The target is a phage ABA sandwich domain-containing protein from Sinorhizobium, and the sequence used may represent a single domain of it. Its site combines the edge of a β-sheet with neighbouring helices and loops.

Target sequence: MLISDLIEEIEALKRANRDVDVKIALTVGWQRKVELENQREGSRNVVWYWQGEATGKLPPFTASVDAALQLLGAVCGRFVGGISWVGDKDEKLATVSIVGHKYCHASTPALALCATALRIKQSHLNDD

Starting minibinder, 63 residues: MPKKFKVLIFFSGEFESEEEKQELEKKMRKAAEKASTLQEALELAIEEAEKAGKPGIFYLPLF

A model of the two together, with the target as the first chain:
Amino acid sequence: MLISDLIEEIEALKRANRDVDVKIALTVGWQRKVELENQREGSRNVVWYWQGEATGKLPPFTASVDAALQLLGAVCGRFVGGISWVGDKDEKLATVSIVGHKYCHASTPALALCATALRIKQSHLNDD
Amino acid sequence: MPKKFKVLIFFSGEFESEEEKQELEKKMRKAAEKASTLQEALELAIEEAEKAGKPGIFYLPLF
């Protein structure tokens, strides 16, 4: 299991990364399927599924706080906490605090939420 | 935009007066209210603080 390596990668990112979104999705249980959209043109469409329900395109976990909160909810259900970050163009640091879990730091709020979600996922896999 | 959480943004920085602080916080919240996503709301609020030249720390409760 390489969750710890992915967490370190996320914490080192300076900005959103779509390849990292894919890694996150596969780690937490999103499934990818290729569907033919238009056979006349030979088009293919990649559709992502969460627990059997199509989400369409993969949510942009590292770029959007909304998507990162969806990820966190998928991993831990209900949660209480907060996000703080610095609003200075020369200094970028975000911190996520979720009750019952250690703080996570990253360059943006979305990245910090993604790291938090993966640390919680890791803790669930390590229980017992 | 349906929201599952209330969006509260608190700003901590240095101001010459409480009135100046309240005026900036009001502008930040008004800007955030125009957004259709939480990500956009945070970006618009930060933009207002940057326009005012006020570095600071934002806090968003999740509840």

All structures and binding outcomes described here were computed, and no affinity was measured.

In the starting model, the binder's second strand paired with the target through backbone hydrogen bonds to G81, I83, W85 and G87. Its second helix lay against target S64, V65, D66 and W85. Each variant was built on, and compared with, the current lead, initially the starting design.

## Variant 1: position 61

The edit was P to F at position 61, where the binder's strand proline only grazed target G81 and G82. The variant ranked lower and was dropped. It could not be placed reliably on the target. Proline restricts the backbone, and losing that restraint may have disturbed the end of the strand.

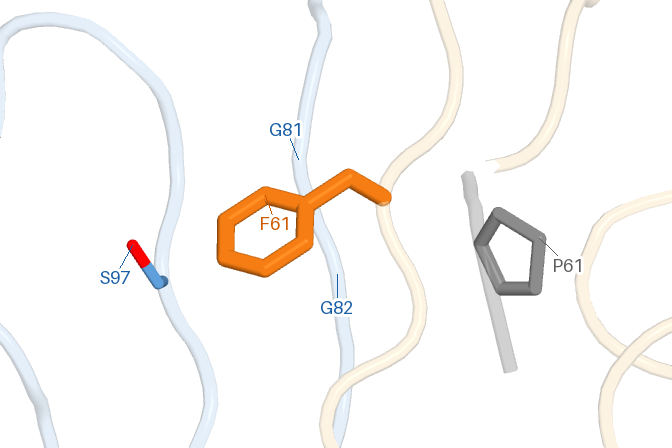
P to F at position 61 near target G81, G82 and S97, with the old side chain gray, the new one orange and target residues blue. Each close-up shows one of several predicted models, with close polar atoms joined by dashes; the description keeps to bonds found in a majority of the models.

## Variant 2: position 46

In the binder's second helix, I46 rested against target W85. Changing I to Q at position 46 gave a large predicted gain, and this variant became the current lead. The glutamine contacted target G87. Its longer, flexible side chain and polar tip may have suited the exposed loop backbone better than branched isoleucine did.

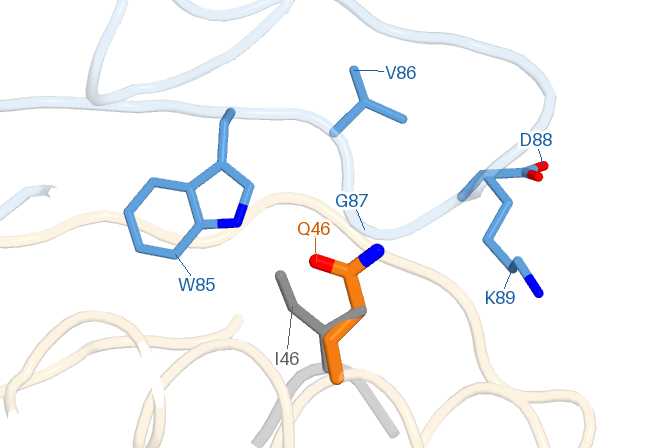
I to Q at position 46, with target W85, V86, G87, D88 and K89.

## Variant 3: position 62

Binder L62 nestled among target L69, F79, G81, G82 and I83, and its backbone hydrogen-bonded to G81. The edit, L to T at position 62, was predicted to weaken binding sharply and was not kept. No dependable bound arrangement emerged. Threonine is shorter and partly polar, so it probably filled this hydrophobic pocket poorly.

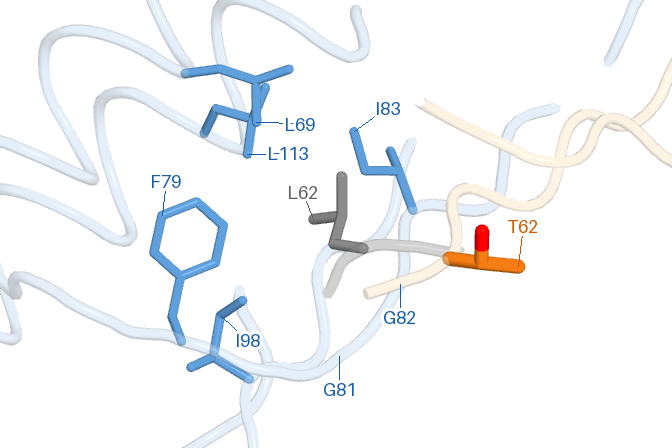
L to T at position 62, with the variant overlaid on the earlier pose beside target L69, F79, G81, I83 and L113.

## Variant 4: position 62

The same pocket leucine was next changed from L to N at position 62. A large predicted loss followed, leaving the lead unchanged, and the binder's placement was again uncertain. Asparagine resembles leucine in shape, which suggested that the difficulty lay in burying a polar amide among nonpolar target side chains.

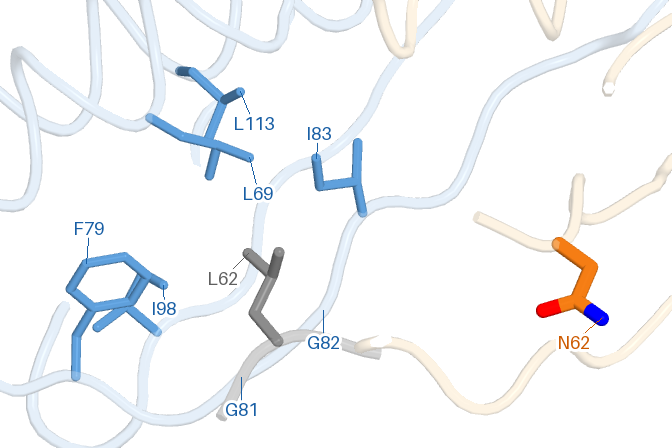
L to N at position 62, with the variant overlaid on the earlier pose beside target L69, F79, G81, I83 and L113.

## Variant 5: position 58

Binder F58 paired with the backbone of target W85, while its ring lay against W85 and G87. With F to L at position 58, the design ranked far lower and was discarded. The model gave no trustworthy pose. Glycine leaves room beside a strand that a flat aromatic ring can cover, and leucine probably covered it less well.

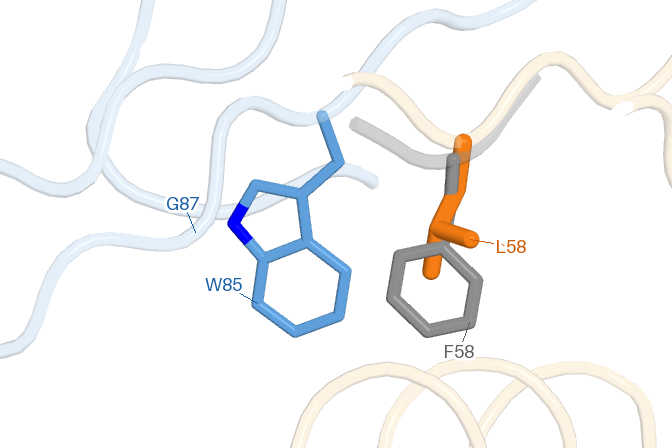
F to L at position 58, with target W85 and G87.

## Variant 6: position 63

The binder's last residue, F63, only brushed target F79. The edit F to L at position 63 was predicted to diminish binding, so phenylalanine stayed. Leucine made the same marginal contact, and the contacts therefore did not explain the loss.

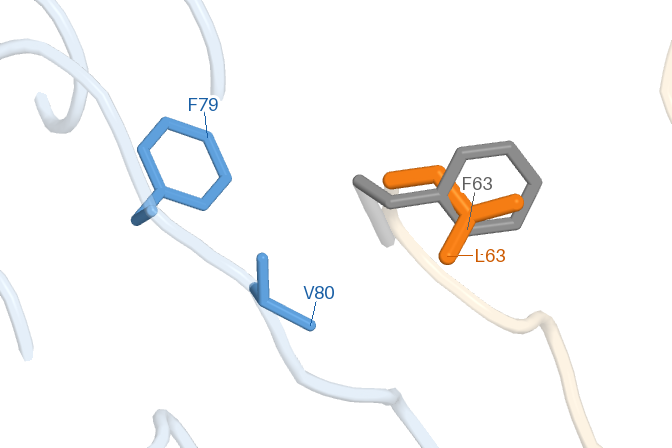
F to L at position 63, with target F79 and V80.

## Variant 7: positions 4 and 5

This variant combined K to D at position 4 with F to Y at position 5, in a binder loop where neither residue contacted the target consistently. It was predicted to bind more tightly, and both edits entered the current lead. Binder Y5 now met target L69, while D4 still had no persistent partner. The added contact may have helped, but it could not be separated from the charge reversal.

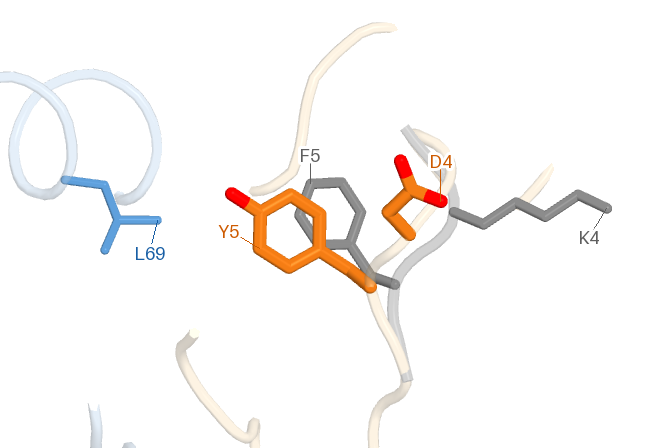
K to D at position 4 and F to Y at position 5, with target L69.

## Variant 8: position 61

Binder P61, still in light contact with target G81 and G82, was changed from P to D at position 61. The result was a large predicted loss, and the edit was rejected. Aspartate only skimmed G81. Farther away, binder Q46 and F58 lost contact with target G87, and binder E50 lost a hydrogen bond to the backbone of target K89. These distant effects suggested that proline helped position the whole strand.

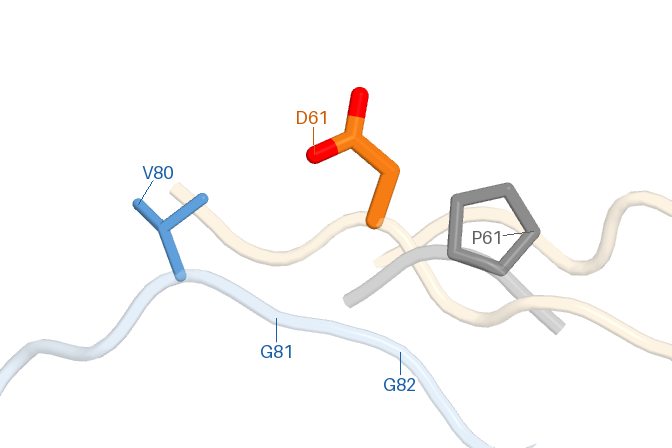
P to D at position 61, with target V80, G81 and G82.

## Variant 9: positions 60 and 62

The edits were L to I at position 60 and L to Y at position 62. Binder L60 had paired with the backbone of target I83 and leaned on W85, while L62 occupied the pocket. The variant ranked far lower and was set aside.

Both positions lost their backbone hydrogen bonds and kept only faint contacts. Binder L42 shifted from target W85 to V65 and P109, and binder F63 reached target L69, but the hydrogen bonds from binder Q46 to target W85 and from E50 to K89 disappeared. Tyrosine may have been too large for the pocket, although neither edit was tested alone.

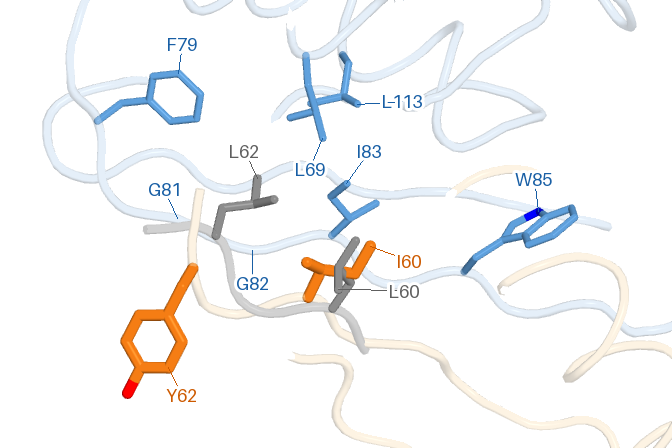
L to I at position 60 and L to Y at position 62, with target L69, F79, G81, I83 and W85.

## Variant 10: positions 5 and 38

Y to H at position 5 accompanied L to I at position 38. Binder Y5 had touched target L69, and helix residue L38 had contacted target V65 and hydrogen-bonded to D66 through its backbone. The pair was predicted to bind much more weakly and was not retained.

Histidine lost the L69 contact. Isoleucine kept leucine's interactions and also pressed against D66, but binder Q46 no longer hydrogen-bonded to target W85. Either the smaller, more polar ring or a β-branched residue in the helix could have been responsible.

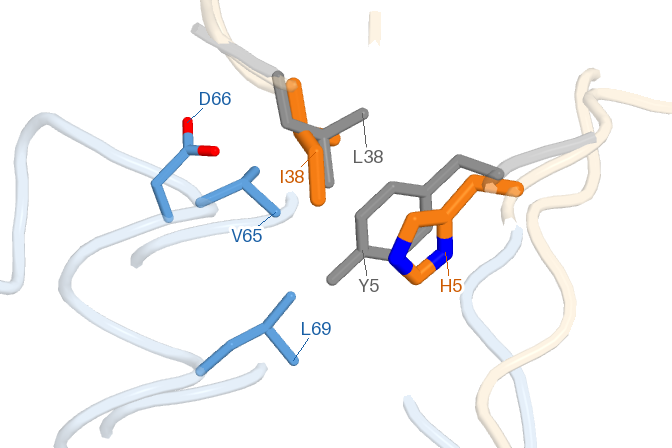
Y to H at position 5 and L to I at position 38, with target V65, D66 and L69.

## Variant 11: positions 38 and 59

Here the edits were L to N at position 38, beside target V65 and D66, and Y to S at position 59, where the binder's ring covered target G82, I83 and S84. Together they gave a large predicted loss, and the lead stood.

Asparagine added a hydrogen bond to D66 but gave up V65, and serine made only glancing contact with the target strand. Binder L42 picked up V65, while binder Q46 and E50 lost their hydrogen bonds to target W85 and K89. The new polar interaction apparently could not offset these losses.

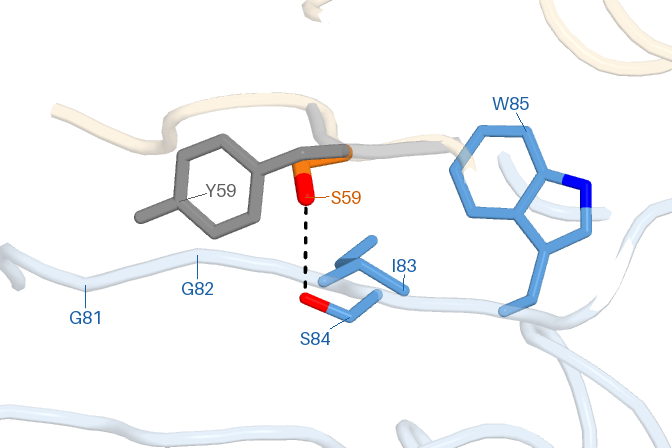
Y to S at position 59, with target G81, G82, I83, S84 and W85.

## Variant 12: position 61

P to F at position 61 was repeated on the current lead, whose proline still grazed target G81 and G82. This time the design ranked far lower, and it was again dropped without a reliable pose. Since aromatic and acidic replacements had both fared poorly, proline's backbone geometry seemed the likeliest common factor.

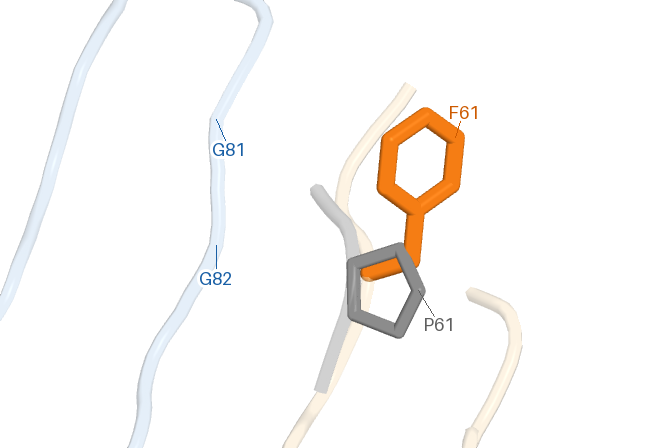
P to F at position 61, with target G81 and G82.

## Variant 13: position 38

The single edit L to K at position 38 replaced the binder leucine that sat against target V65 and bonded to D66 through its backbone. It was predicted to diminish binding greatly and was discarded. No convincing complex was obtained. Although lysine could in principle pair with D66, nonpolar contact with V65 was probably worth more.

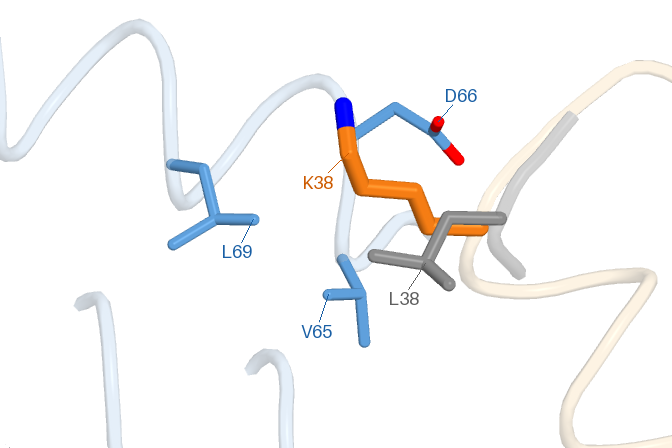
L to K at position 38, with the variant overlaid on the earlier pose beside target V65, D66 and L69.

## Variant 14: positions 37 and 60

This variant carried T to I at position 37 and L to D at position 60. Binder T37 had lightly touched target D66, and L60 had engaged target I83 and W85. The predicted loss was large, and neither edit was kept.

The binder adopted a different pose, with I37 making no lasting contact and D60 just reaching target R78. A charge in place of the leucine beside W85 was a plausible cause, though its effect was not isolated.

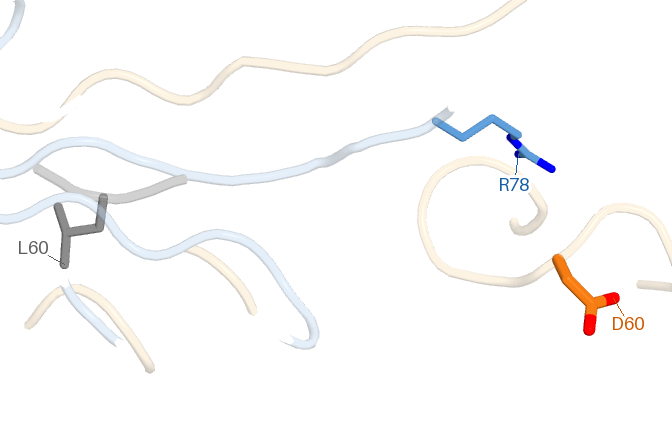
L to D at position 60 near target R78, with the earlier binder overlaid on the new pose.

## Variant 15: position 62

Binder L62, in the pocket lined by target L69, F79 and I83, was changed from L to I at position 62. The variant was predicted to bind more weakly, so leucine remained. Isoleucine preserved the same contacts, including the backbone bond to target G81. Its hydrophobicity may explain why it cost less than threonine or asparagine, while its different branching perhaps fitted less snugly than leucine's.

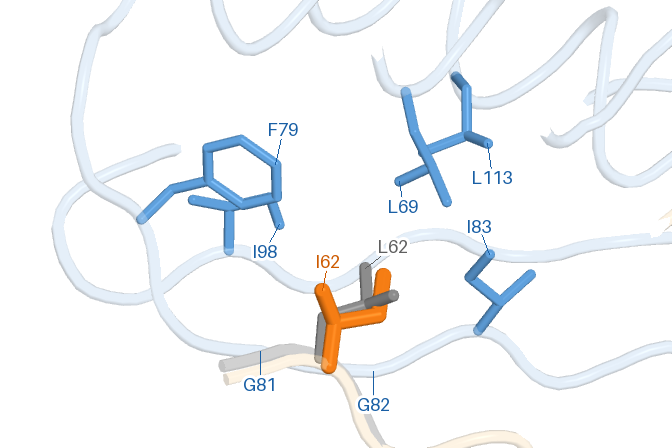
L to I at position 62, with target L69, F79, G81, I83, I98 and L113.

## Variant 16: positions 46 and 59

Q to L at position 46 was paired with Y to F at position 59. Binder Q46 had hydrogen-bonded to target W85 and touched G87, while Y59 lay over target G82, I83 and S84. The variant ranked far lower and was abandoned. Its pose was unresolved. Both edits removed polar groups, and losing glutamine's amide fitted the earlier result at position 46, but the tyrosine hydroxyl may also have mattered.

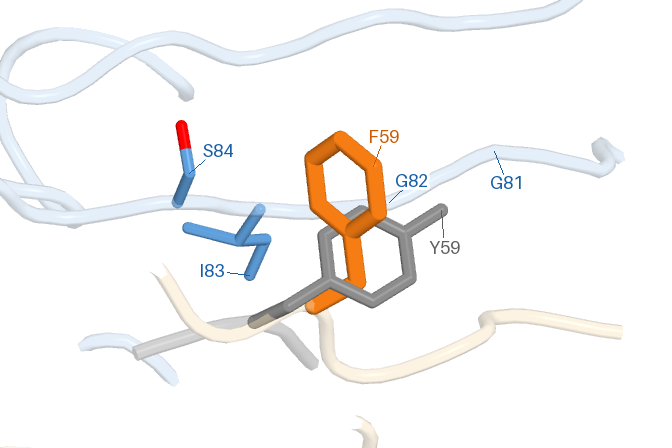
Y to F at position 59, with target G81, G82, I83 and S84.

## Variant 17: position 58

The edit was F to Y at position 58, where the binder's ring lay against target W85 and G87. It was predicted to strengthen binding and became the current lead. Tyrosine kept both contacts and the backbone bond to W85, consistent with a preference for an aromatic ring. Its hydroxyl made no new bond to the target, and binder E50 lost its hydrogen bond to target K89, so the contacts did not account for the gain.

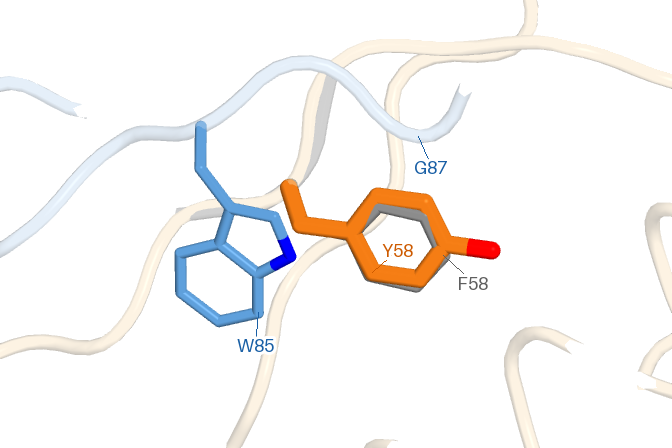
F to Y at position 58, with target W85 and G87.

## The final design

Variant 17 was the best design overall. It ranked far higher than the start and had a confidently modelled interface. It carried K to D at position 4, F to Y at position 5, I to Q at position 46 and F to Y at position 58.

Final sequence: MPKDYKVLIFFSGEFESEEEKQELEKKMRKAAEKASTLQEALELAQEEAEKAGKPGIYYLPLF

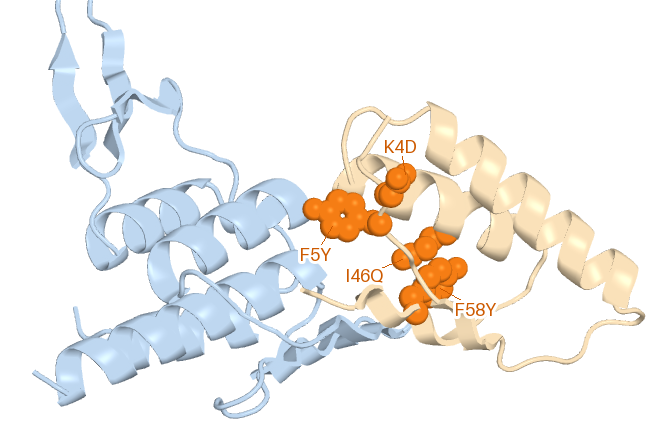
The final complex, with the target pale blue, the binder pale orange and the side chains that differ from the start as orange spheres.

## What the predictions favored

The predictions favored a binder strand whose positions 56, 58, 60 and 62 hydrogen-bonded to the backbone of target G87, W85, I83 and G81, respectively. Position 58 called for an aromatic ring, preferably tyrosine, and position 61 for proline. Leucine suited the pocket at position 62 best, and phenylalanine outranked leucine at position 63. Tyrosine at 59 and leucine at 60 also looked worth keeping, although they were changed only alongside other edits.

On the binder's helix, the models favored nonpolar leucine at position 38 against target V65, and glutamine at 46, where it could hydrogen-bond to target W85. Binder Q39 and L42 supported this face but were never varied. Aspartate at 4 and tyrosine at 5 were favored as a pair.

The predictions argued against polar residues in the pocket at 62, lysine at 38, leucine at 58 and replacing proline at 61. Less certainly, they also disfavored a charge at 60, a bulky ring at 62 and a return to a nonpolar side chain at 46.